Interviewer: The target is a carrier domain-containing protein from Paenibacillus, possibly just one domain of it: MDAVNKIADVIVIKVKQLLEFQEDIDLDEDLIALGLNSMDLMALSVDLEDIFNIDFKPEELLFKNFSSIRKLSGLIEKKMNG

The starting binder is a nanobody, numbered sequentially along its chain: QVQLQESGGGLVQAGGSLRLSCAASGSISVFAYLGWYRQAPGKQRELVAVIVLTSLVYADSVKGRFTISRDNAKNTVYLQMDSLRPEDTAVYYCNADLTPLGTDEYWGQGTQVTVSS

Here is the predicted structure of the unmutated complex.
């Protein structure tokens, strides 16, 4: 069994719920193009802070950090290690 | 070293219920990530339900029908599956990790769930 990207798996679930999206989302899929807006970014950030017990800094709440599952997963990984 | 063993799978008619168990050979209280994944033939493995730290997360396709729980005294994780549908047919895998970072993970062997229409 290959290693599982656990943070990304959780993010996919939350993004699908938020955007009401039913199909799989690739790690590099452009979430902005799928409809993620600034209100979605803030709602997602609050959810992820609670789930992973982290605090996003204001300068991290940027579309570039939330534009793909890979980028957001990497930011969360860094914060959990940091 | 912890070993995980799933049980409770089988064949069930649509609308039925199954309860999956994942028995651990050691304490599960130390794991910050305890969950169930599933994989249907020809599909990628997907997260079904997980306990992450203190939060429960469910895939939308199972929310309201499946319930994950843990019993630390019995070192067992459960997945109660109600209102089963043919699309729930898959091999279900138990997964445990000390953290959500994927560095200290353990997997069960899997248990087949088949839902007939």
């Amino acid at each position: 069994m290959d290693a599982v990207n656990k943070i990304a798996d959780v993010i996919v679930i939350k993004v699908k719920q938020l955007l009401e999206f039913q199909e799989d989302i690739d790690l590099d899929e452009d979430l902005i193009a799928l409809g993620l807006n600034s209100m979605d970014l803030m709602a997602l950030s609050v959810d992820l802070e609670d789930i992973f017990n982290i605090d996003f800094k204001p300068e991290e709440l940027l579309f570039k950090n939330f534009s793909s599952i890979r980028k957001l997963s990497g930011l969360i990984e860094k914060k959990m290690n940091g | 070293q912890v070993q995980l063993q799933e049980s409770g799978g089988g064949l069930v008619q649509a609308g039925g219920s199954l309860r999956l168990s994942c028995a651990a050979s050691g304490s599960i209280s130390v794991f910050a990530y305890l969950g169930w994944y599933r994989q249907a033939p020809g599909k990628q493995r997907e997260l079904v339900a997980v306990i992450v730290l203190t939060s429960l997360v469910y895939a939308d396709s199972v929310k309201g029908r499946f319930t994950i729980s843990r019993d630390n005294a019995k070192n067992t994780v459960y997945l109660q599956m109600d209102s089963l549908r043919p699309e729930d047919t898959a091999v279900y895998y138990c997964n445990a990790d000390l953290t959500p970072l994927g560095t200290d993970e353990y997997w069960g062997q899997g248990t087949q769930v088949t839902v007939s229409s």

Where do they meet?

Designer: On a largely helical surface. The target offers hydrophobic Val10, Ile13, Ile51, Phe52 and Met80, alongside charged Lys6, Asp9, Asp50 and Glu77. The nanobody uses its CDR loops and part of its framework. All structures and binding effects here are computed, and only experiments could confirm them. Mutations are always in the binder, and the residues they touch are the target's.

Interviewer: Take Val57 to Thr in CDR2, with Asn95 to Thr, Pro100 to Tyr and Leu101 to Phe in CDR3. What do the originals touch?

Designer: Val57 rests against Ile13, Asn95 hydrogen-bonds to Lys6, Pro100 meets Phe52 and Met80, and Leu101 meets Glu77 and Met80. The design ranks far lower than the start, with no reliable binding arrangement. Adjacent aromatic rings may crowd the Met80 patch, but any of these mutations could be responsible.

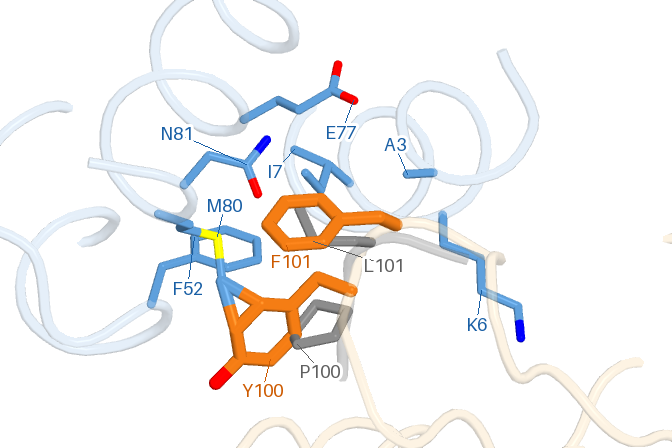
Leu101 to Phe and Pro100 to Tyr near Phe52, Glu77 and Met80, with old side chains gray, new ones orange and target residues blue. The close-ups each come from a single predicted structure, whose polar contacts are dashed; a bond that most other predictions lack is treated as absent in the text.

Interviewer: What about Leu34 to Met, Thr54 to Arg, Leu101 to Asn and Glu105 to Asp?

Designer: Leu34 in CDR1 and Thr54 in CDR2 have no lasting contacts. Leu101 touches Glu77 and Met80, and Glu105 in CDR3 forms a salt bridge with Lys6. Predicted affinity falls. Met34 and Arg54 stay unengaged and Asp105 keeps the bridge, while Asn101 touches only Glu77. Losing hydrophobic contact with Met80 may contribute, though that mutation isn't isolated.

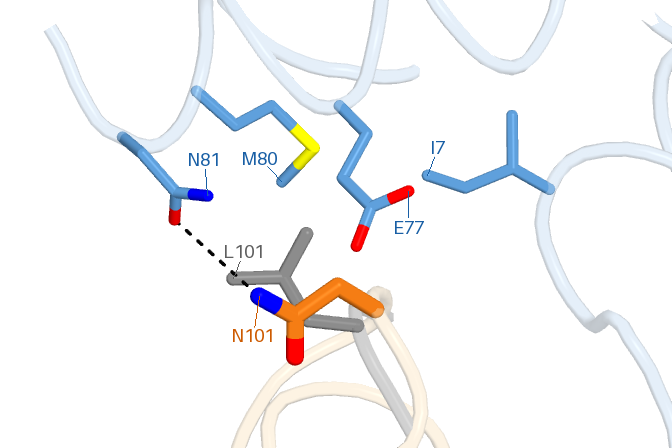
Leu101 to Asn near the target's Glu77 and Met80.

Interviewer: And Tyr33 to Asp, Val52 to Leu, Asp97 to Gln and Glu105 to Trp?

Designer: Tyr33 in CDR1 lies against Lys6, which Asp97 in CDR3 and Glu105 both hold by salt bridges. Val52 in CDR2 contacts Ile51 and Phe52. This design underperforms badly in silico, and the model cannot place it with confidence. Reworking so much around Lys6 is a plausible cause, though Leu52 could also fit poorly.

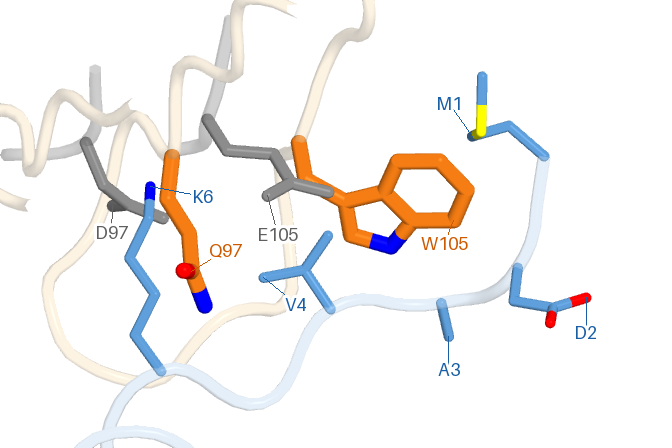
Glu105 to Trp and Asp97 to Gln near the target's Ala3, Val4 and Lys6.

Interviewer: How does Ser55 to Gly fare alone?

Designer: Ser55, in CDR2, touches Ile51. Computed binding goes down sharply. Gly55 has no lasting contact, although the binder's Thr54 gains a hydrogen bond to the backbone of Asp50. Removing the side chain probably costs both the Ile51 contact and some loop rigidity.

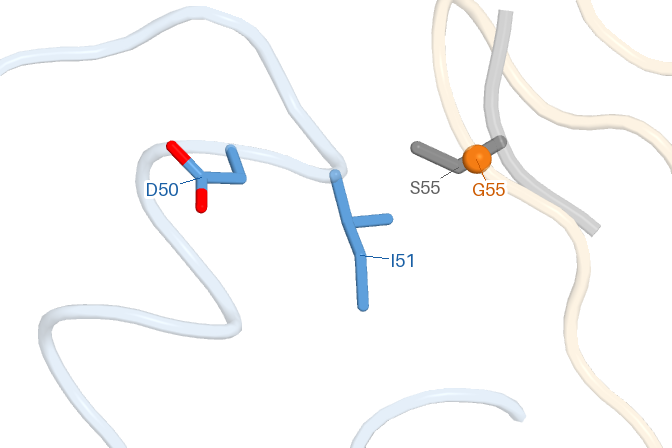
Ser55 to Gly beside the target's Asp50 and Ile51.

Interviewer: Suppose we combine Tyr33 to Val, Val50 to Pro, Val52 to Thr and Pro100 to Lys.

Designer: Tyr33 contacts Lys6, Val50 in CDR2 only grazes Val10, Val52 meets Ile51 and Phe52, and Pro100 meets Phe52 and Met80. By the model, this is far less likely to bind, and no dependable complex emerges. Proline could distort the strand, and Thr52 and Lys100 bring polarity to hydrophobic partners, but these effects can't be separated.

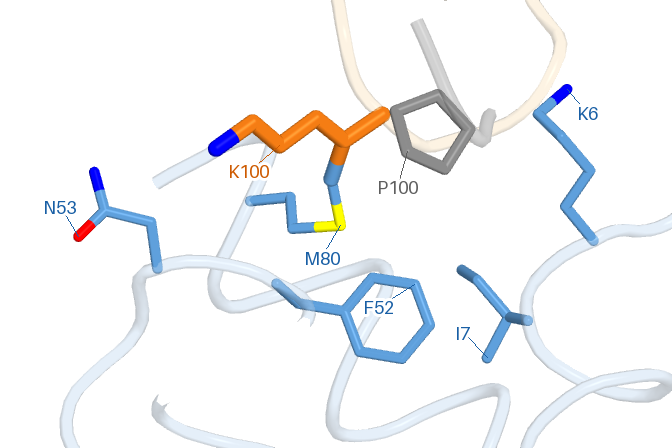
Pro100 to Lys near the target's Ile7, Phe52 and Met80.

Interviewer: What happens with just Val52 to Glu?

Designer: Val52 nestles against Ile51 and Phe52. With glutamate, predicted affinity falls steeply and the binder's placement becomes uncertain. Burying a charge against those nonpolar side chains would mean shedding water with little in return.

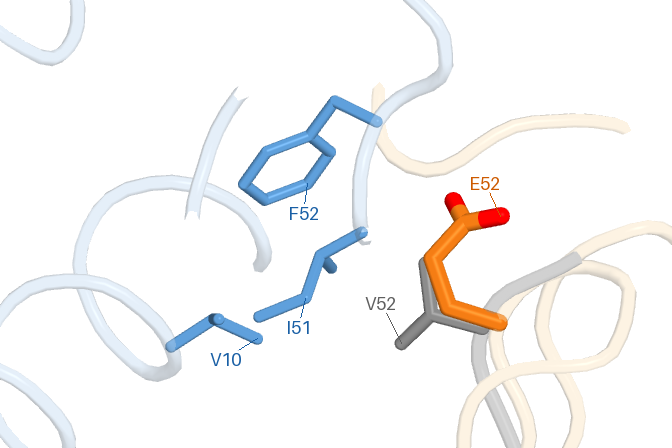
Val52 to Glu near the target's Val10, Ile51 and Phe52.

Interviewer: And Tyr33 to Glu?

Designer: The tyrosine ring lies against Lys6. The design ranks much lower, with no trustworthy structure to inspect. An acid could in principle pair with lysine, but this position seems to need the ring's broad surface more.

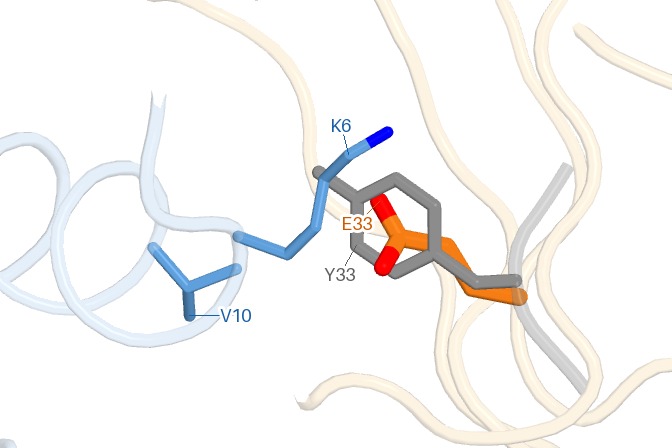
Tyr33 to Glu near the target's Lys6 and Val10.

Interviewer: What of Asn95 to Ser with Pro100 to Arg?

Designer: Asn95 hydrogen-bonds to Lys6, and Pro100 touches Phe52 and Met80. Computed binding goes down. Ser95 preserves the hydrogen bond, while Arg100 retains Met80 but loses Phe52. A positive charge may be ill suited to this hydrophobic patch near Lys6, although the serine could share the blame.

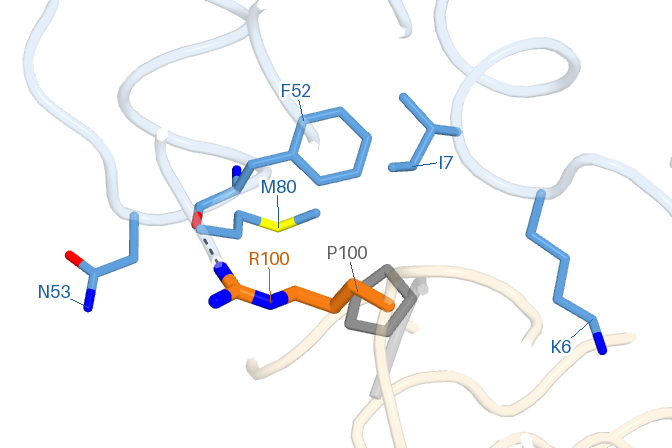
Pro100 to Arg near the target's Lys6, Phe52 and Met80.

Interviewer: How about Val57 to Ala?

Designer: Val57 leans on Ile13. The alanine design underperforms by a wide margin in silico and has no well-defined docking position. A lone methyl group probably leaves a gap in the hydrophobic contact with that helix.

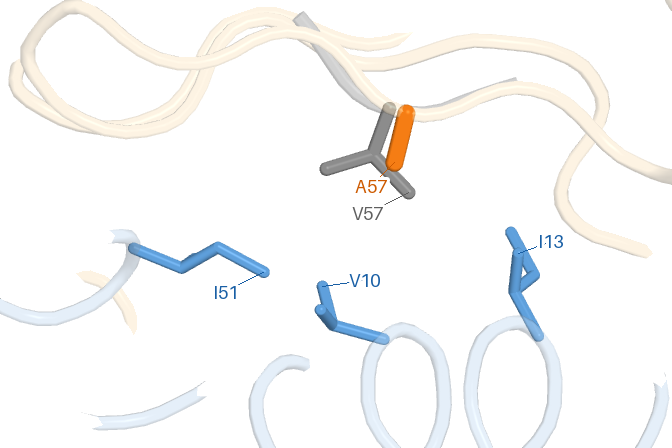
Val57 to Ala near the target's Val10, Ile13 and Ile51.

Interviewer: What does Pro100 to Met do?

Designer: Pro100 sits against Phe52 and Met80. Predicted affinity is about unchanged. Met100 keeps both partners, while the binder's Leu101 loses Met80 and its framework residues Tyr37 and Arg45 lose Val4 and Met1, respectively. Another nonpolar side chain can apparently stand in for proline.

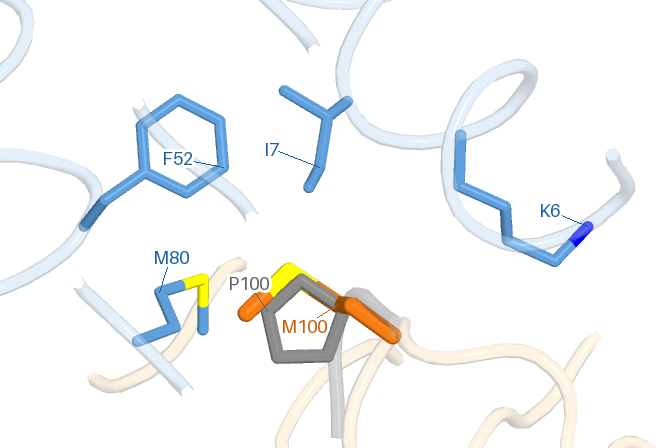
Pro100 to Met near the target's Phe52 and Met80.

Interviewer: And Pro100 to Leu?

Designer: It replaces the same proline against Phe52 and Met80, and ranks about level. Leu100 holds both and also reaches Lys6, but the same contacts vanish elsewhere as with methionine. The gains and losses may cancel, so the starting design remains the running best.

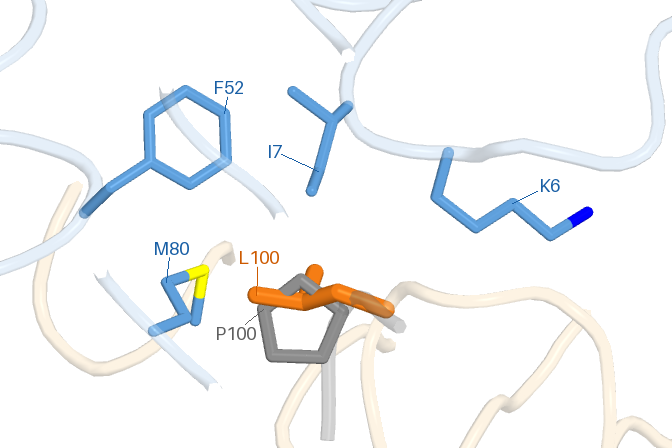
Pro100 to Leu near the target's Lys6, Phe52 and Met80.

Interviewer: What about Ser55 to Trp?

Designer: The serine touches Ile51. The model makes the tryptophan design much less likely to bind and finds no convincing fit. A wide, rigid ring may be too hard to accommodate beside Asp50 and Ile51.

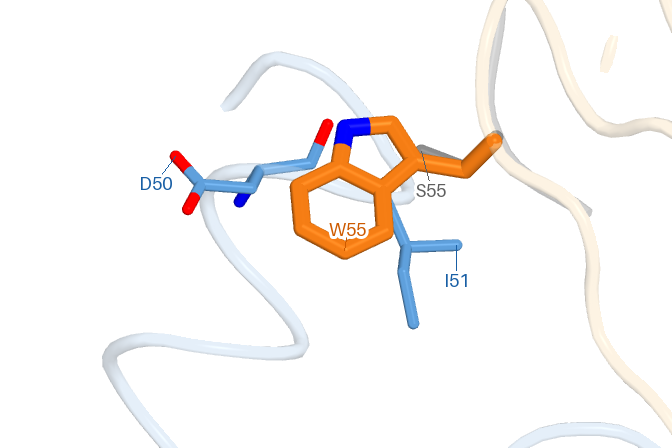
Ser55 to Trp beside the target's Asp50 and Ile51.

Interviewer: And Tyr33 to Phe?

Designer: That removes the hydroxyl from the ring contacting Lys6. Computed binding goes down, though less than with glutamate. Phe33 keeps Lys6 and adds Phe52, and the binder's Tyr37 gains Lys6. Meanwhile Pro100 trades Phe52 for Ile7, and Leu101 loses Met80. The smaller, wholly nonpolar side chain may seat the loops less well, but the contacts give no clear explanation.

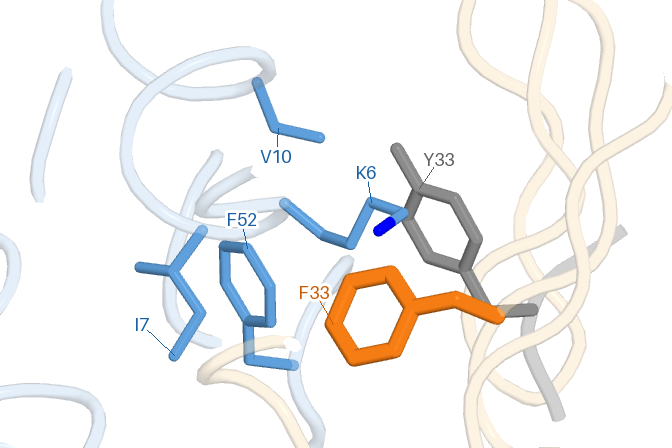
Tyr33 to Phe near the target's Lys6, Val10 and Phe52.

Interviewer: Consider Ser55 to Lys together with Pro100 to Val.

Designer: Ser55 contacts Ile51, and Pro100 contacts Phe52 and Met80. This design outperforms the start in silico and becomes the running best. Lys55 lies along Asp50 and Ile51 and forms a salt bridge with Asp50. Val100 keeps proline's partners, though Leu101 loses Met80. Unlike glycine or tryptophan, lysine offers a slender chain ending in a complementary charge. That is a plausible source of the gain, but neither mutation appears alone.

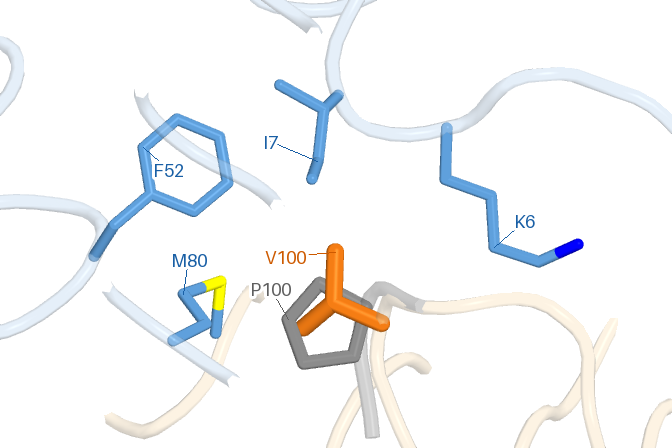
Pro100 to Val near the target's Phe52 and Met80.

Interviewer: From there, what about Val52 to Asn, Asp97 to Gln, Leu101 to Asn and Glu105 to Tyr?

Designer: Val52 meets Ile51 and Phe52, Leu101 touches Glu77, and Asp97 and Glu105 form salt bridges with Lys6. The design ranks far below the running best, and its binding geometry is unresolved. It removes the acids around Lys6 and makes a hydrophobic contact polar, and either could be costly.

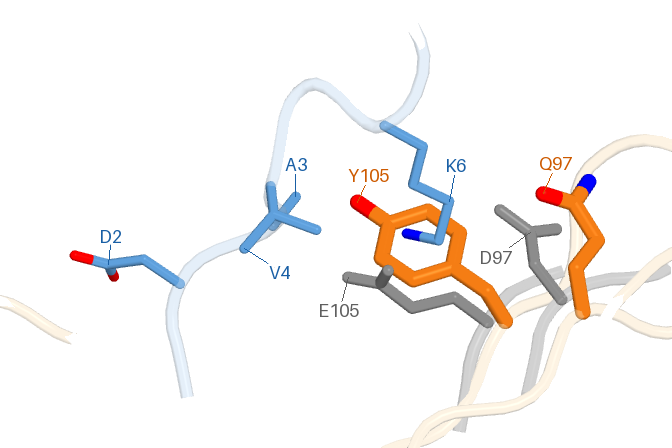
Glu105 to Tyr and Asp97 to Gln near the target's Val4 and Lys6, overlaid on the earlier design's pose.

Interviewer: What if the only mutation is Asp97 to Ser?

Designer: Asp97 touches Lys6 and pairs with its charge. Computed binding holds roughly steady, so the running best keeps aspartate. Ser97 still touches Lys6 without the bridge. The binder's Asn95 gains a hydrogen bond to that lysine, Glu105 rests against it, and Val100 reaches Ile7. The neighbors seem able to compensate for this missing acid.

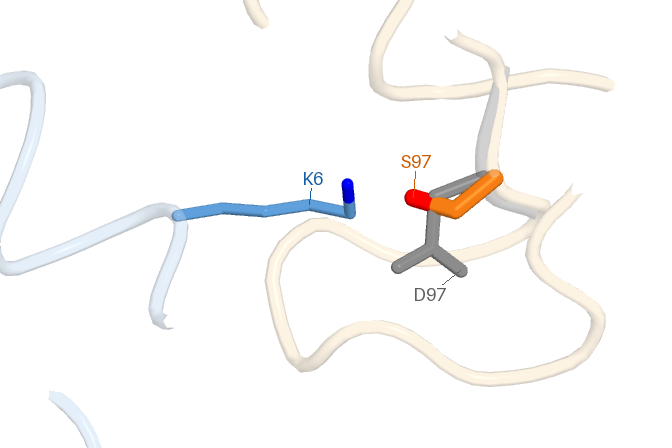
Asp97 to Ser beside the target's Lys6.

Interviewer: How does Tyr33 to Trp compare?

Designer: Tyr33 lies against Lys6. Predicted affinity rises, making this the running best. Trp33 spans Lys6 and Val10, while the binder's Glu105 adds close contact with Lys6 and framework Trp107 loses Val4. The larger ring system probably covers more of the helix. Like tyrosine, and unlike phenylalanine, it also carries a polar group, though no hydrogen bond from it is evident.

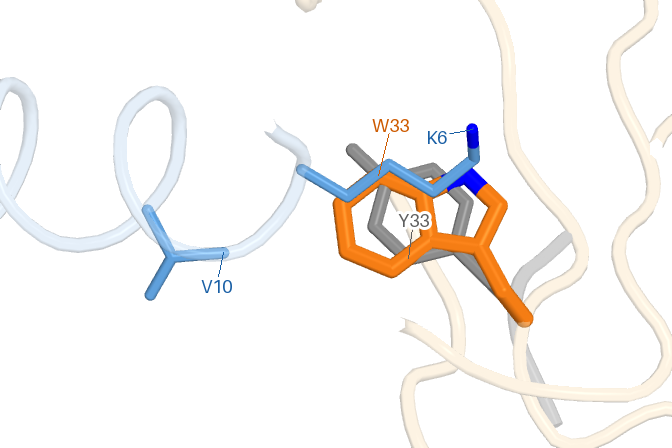
Tyr33 to Trp near the target's Lys6 and Val10.

Interviewer: And on that background, Val30 to Ile, Leu53 to Asn, Asn95 to Asp and Glu105 to Asp?

Designer: Val30 in CDR1 has no lasting contact, and Leu53 in CDR2 touches Phe52. Asn95 now only brushes Lys6, while Glu105 lies against it in a salt bridge. The design ranks higher and becomes the running best.

Ile30 remains unengaged. The binder's Asn53 hydrogen-bonds to the backbone of Ile51 and touches the target's own Asn53. Asp95 adds a salt bridge to Lys6, and Asp105 retains one. The binder's Arg45 and Trp107 gain contact with Met1, while Val100 loses Phe52. The added polar pairings may explain the gain, but no mutation is isolated.

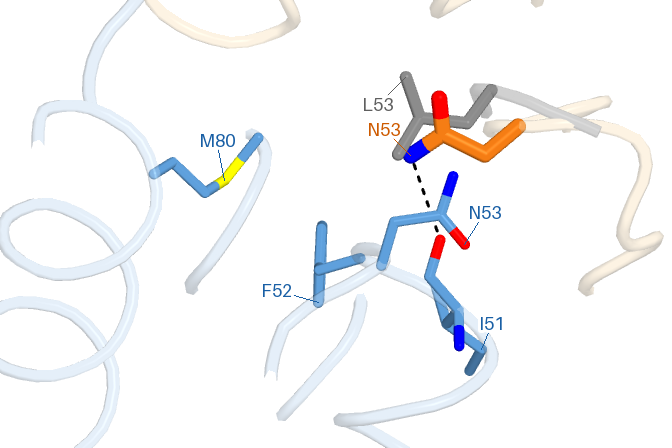
The binder's Leu53 to Asn near the target's Ile51, Phe52 and Asn53.

Interviewer: Which design is best overall?

Designer: That one, which ranks far above the start and has a confidently predicted interface. It carries Val30 to Ile, Tyr33 to Trp, Leu53 to Asn, Ser55 to Lys, Asn95 to Asp, Pro100 to Val and Glu105 to Asp.

Its sequence is: QVQLQESGGGLVQAGGSLRLSCAASGSISIFAWLGWYRQAPGKQRELVAVIVNTKLVYADSVKGRFTISRDNAKNTVYLQMDSLRPEDTAVYYCDADLTVLGTDDYWGQGTQVTVSS

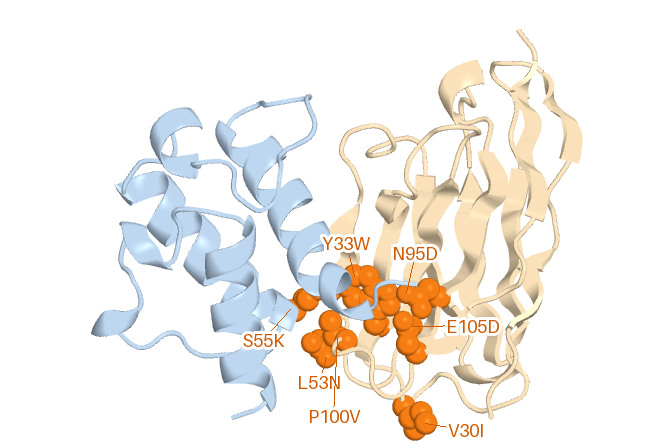
The whole final complex, with the target pale blue, the binder pale orange and side chains that differ from the start as orange spheres.

Interviewer: So what does this target want from a binder?

Designer: The predictions favor surrounding the target's Lys6 with a broad aromatic side chain and nearby acids. Tryptophan at binder position 33 is the clearest single improvement, and it also covers Val10. Aspartates at 95, 97 and 105 supply the charge, although serine is tolerated at 97.

They also favor hydrophobic contacts from Val52 to Ile51 and Phe52, from Val57 to Ile13, and from nonpolar residues at 100 and 101 to Met80. Beside these, the binder's Lys55 pairs with Asp50 and its Asn53 bonds to the Ile51 backbone, both supported only in combination with other mutations. Framework Tyr37, Leu47 and Asp60 meet Asp9, Ile13 and Gln17, respectively, but are never varied.

The predictions argue against glutamate at 33 or 52, phenylalanine at 33, alanine at 57, and glycine or tryptophan at 55. More tentatively, they disfavor a positive charge at 100 and stripping away the acids around Lys6 all at once.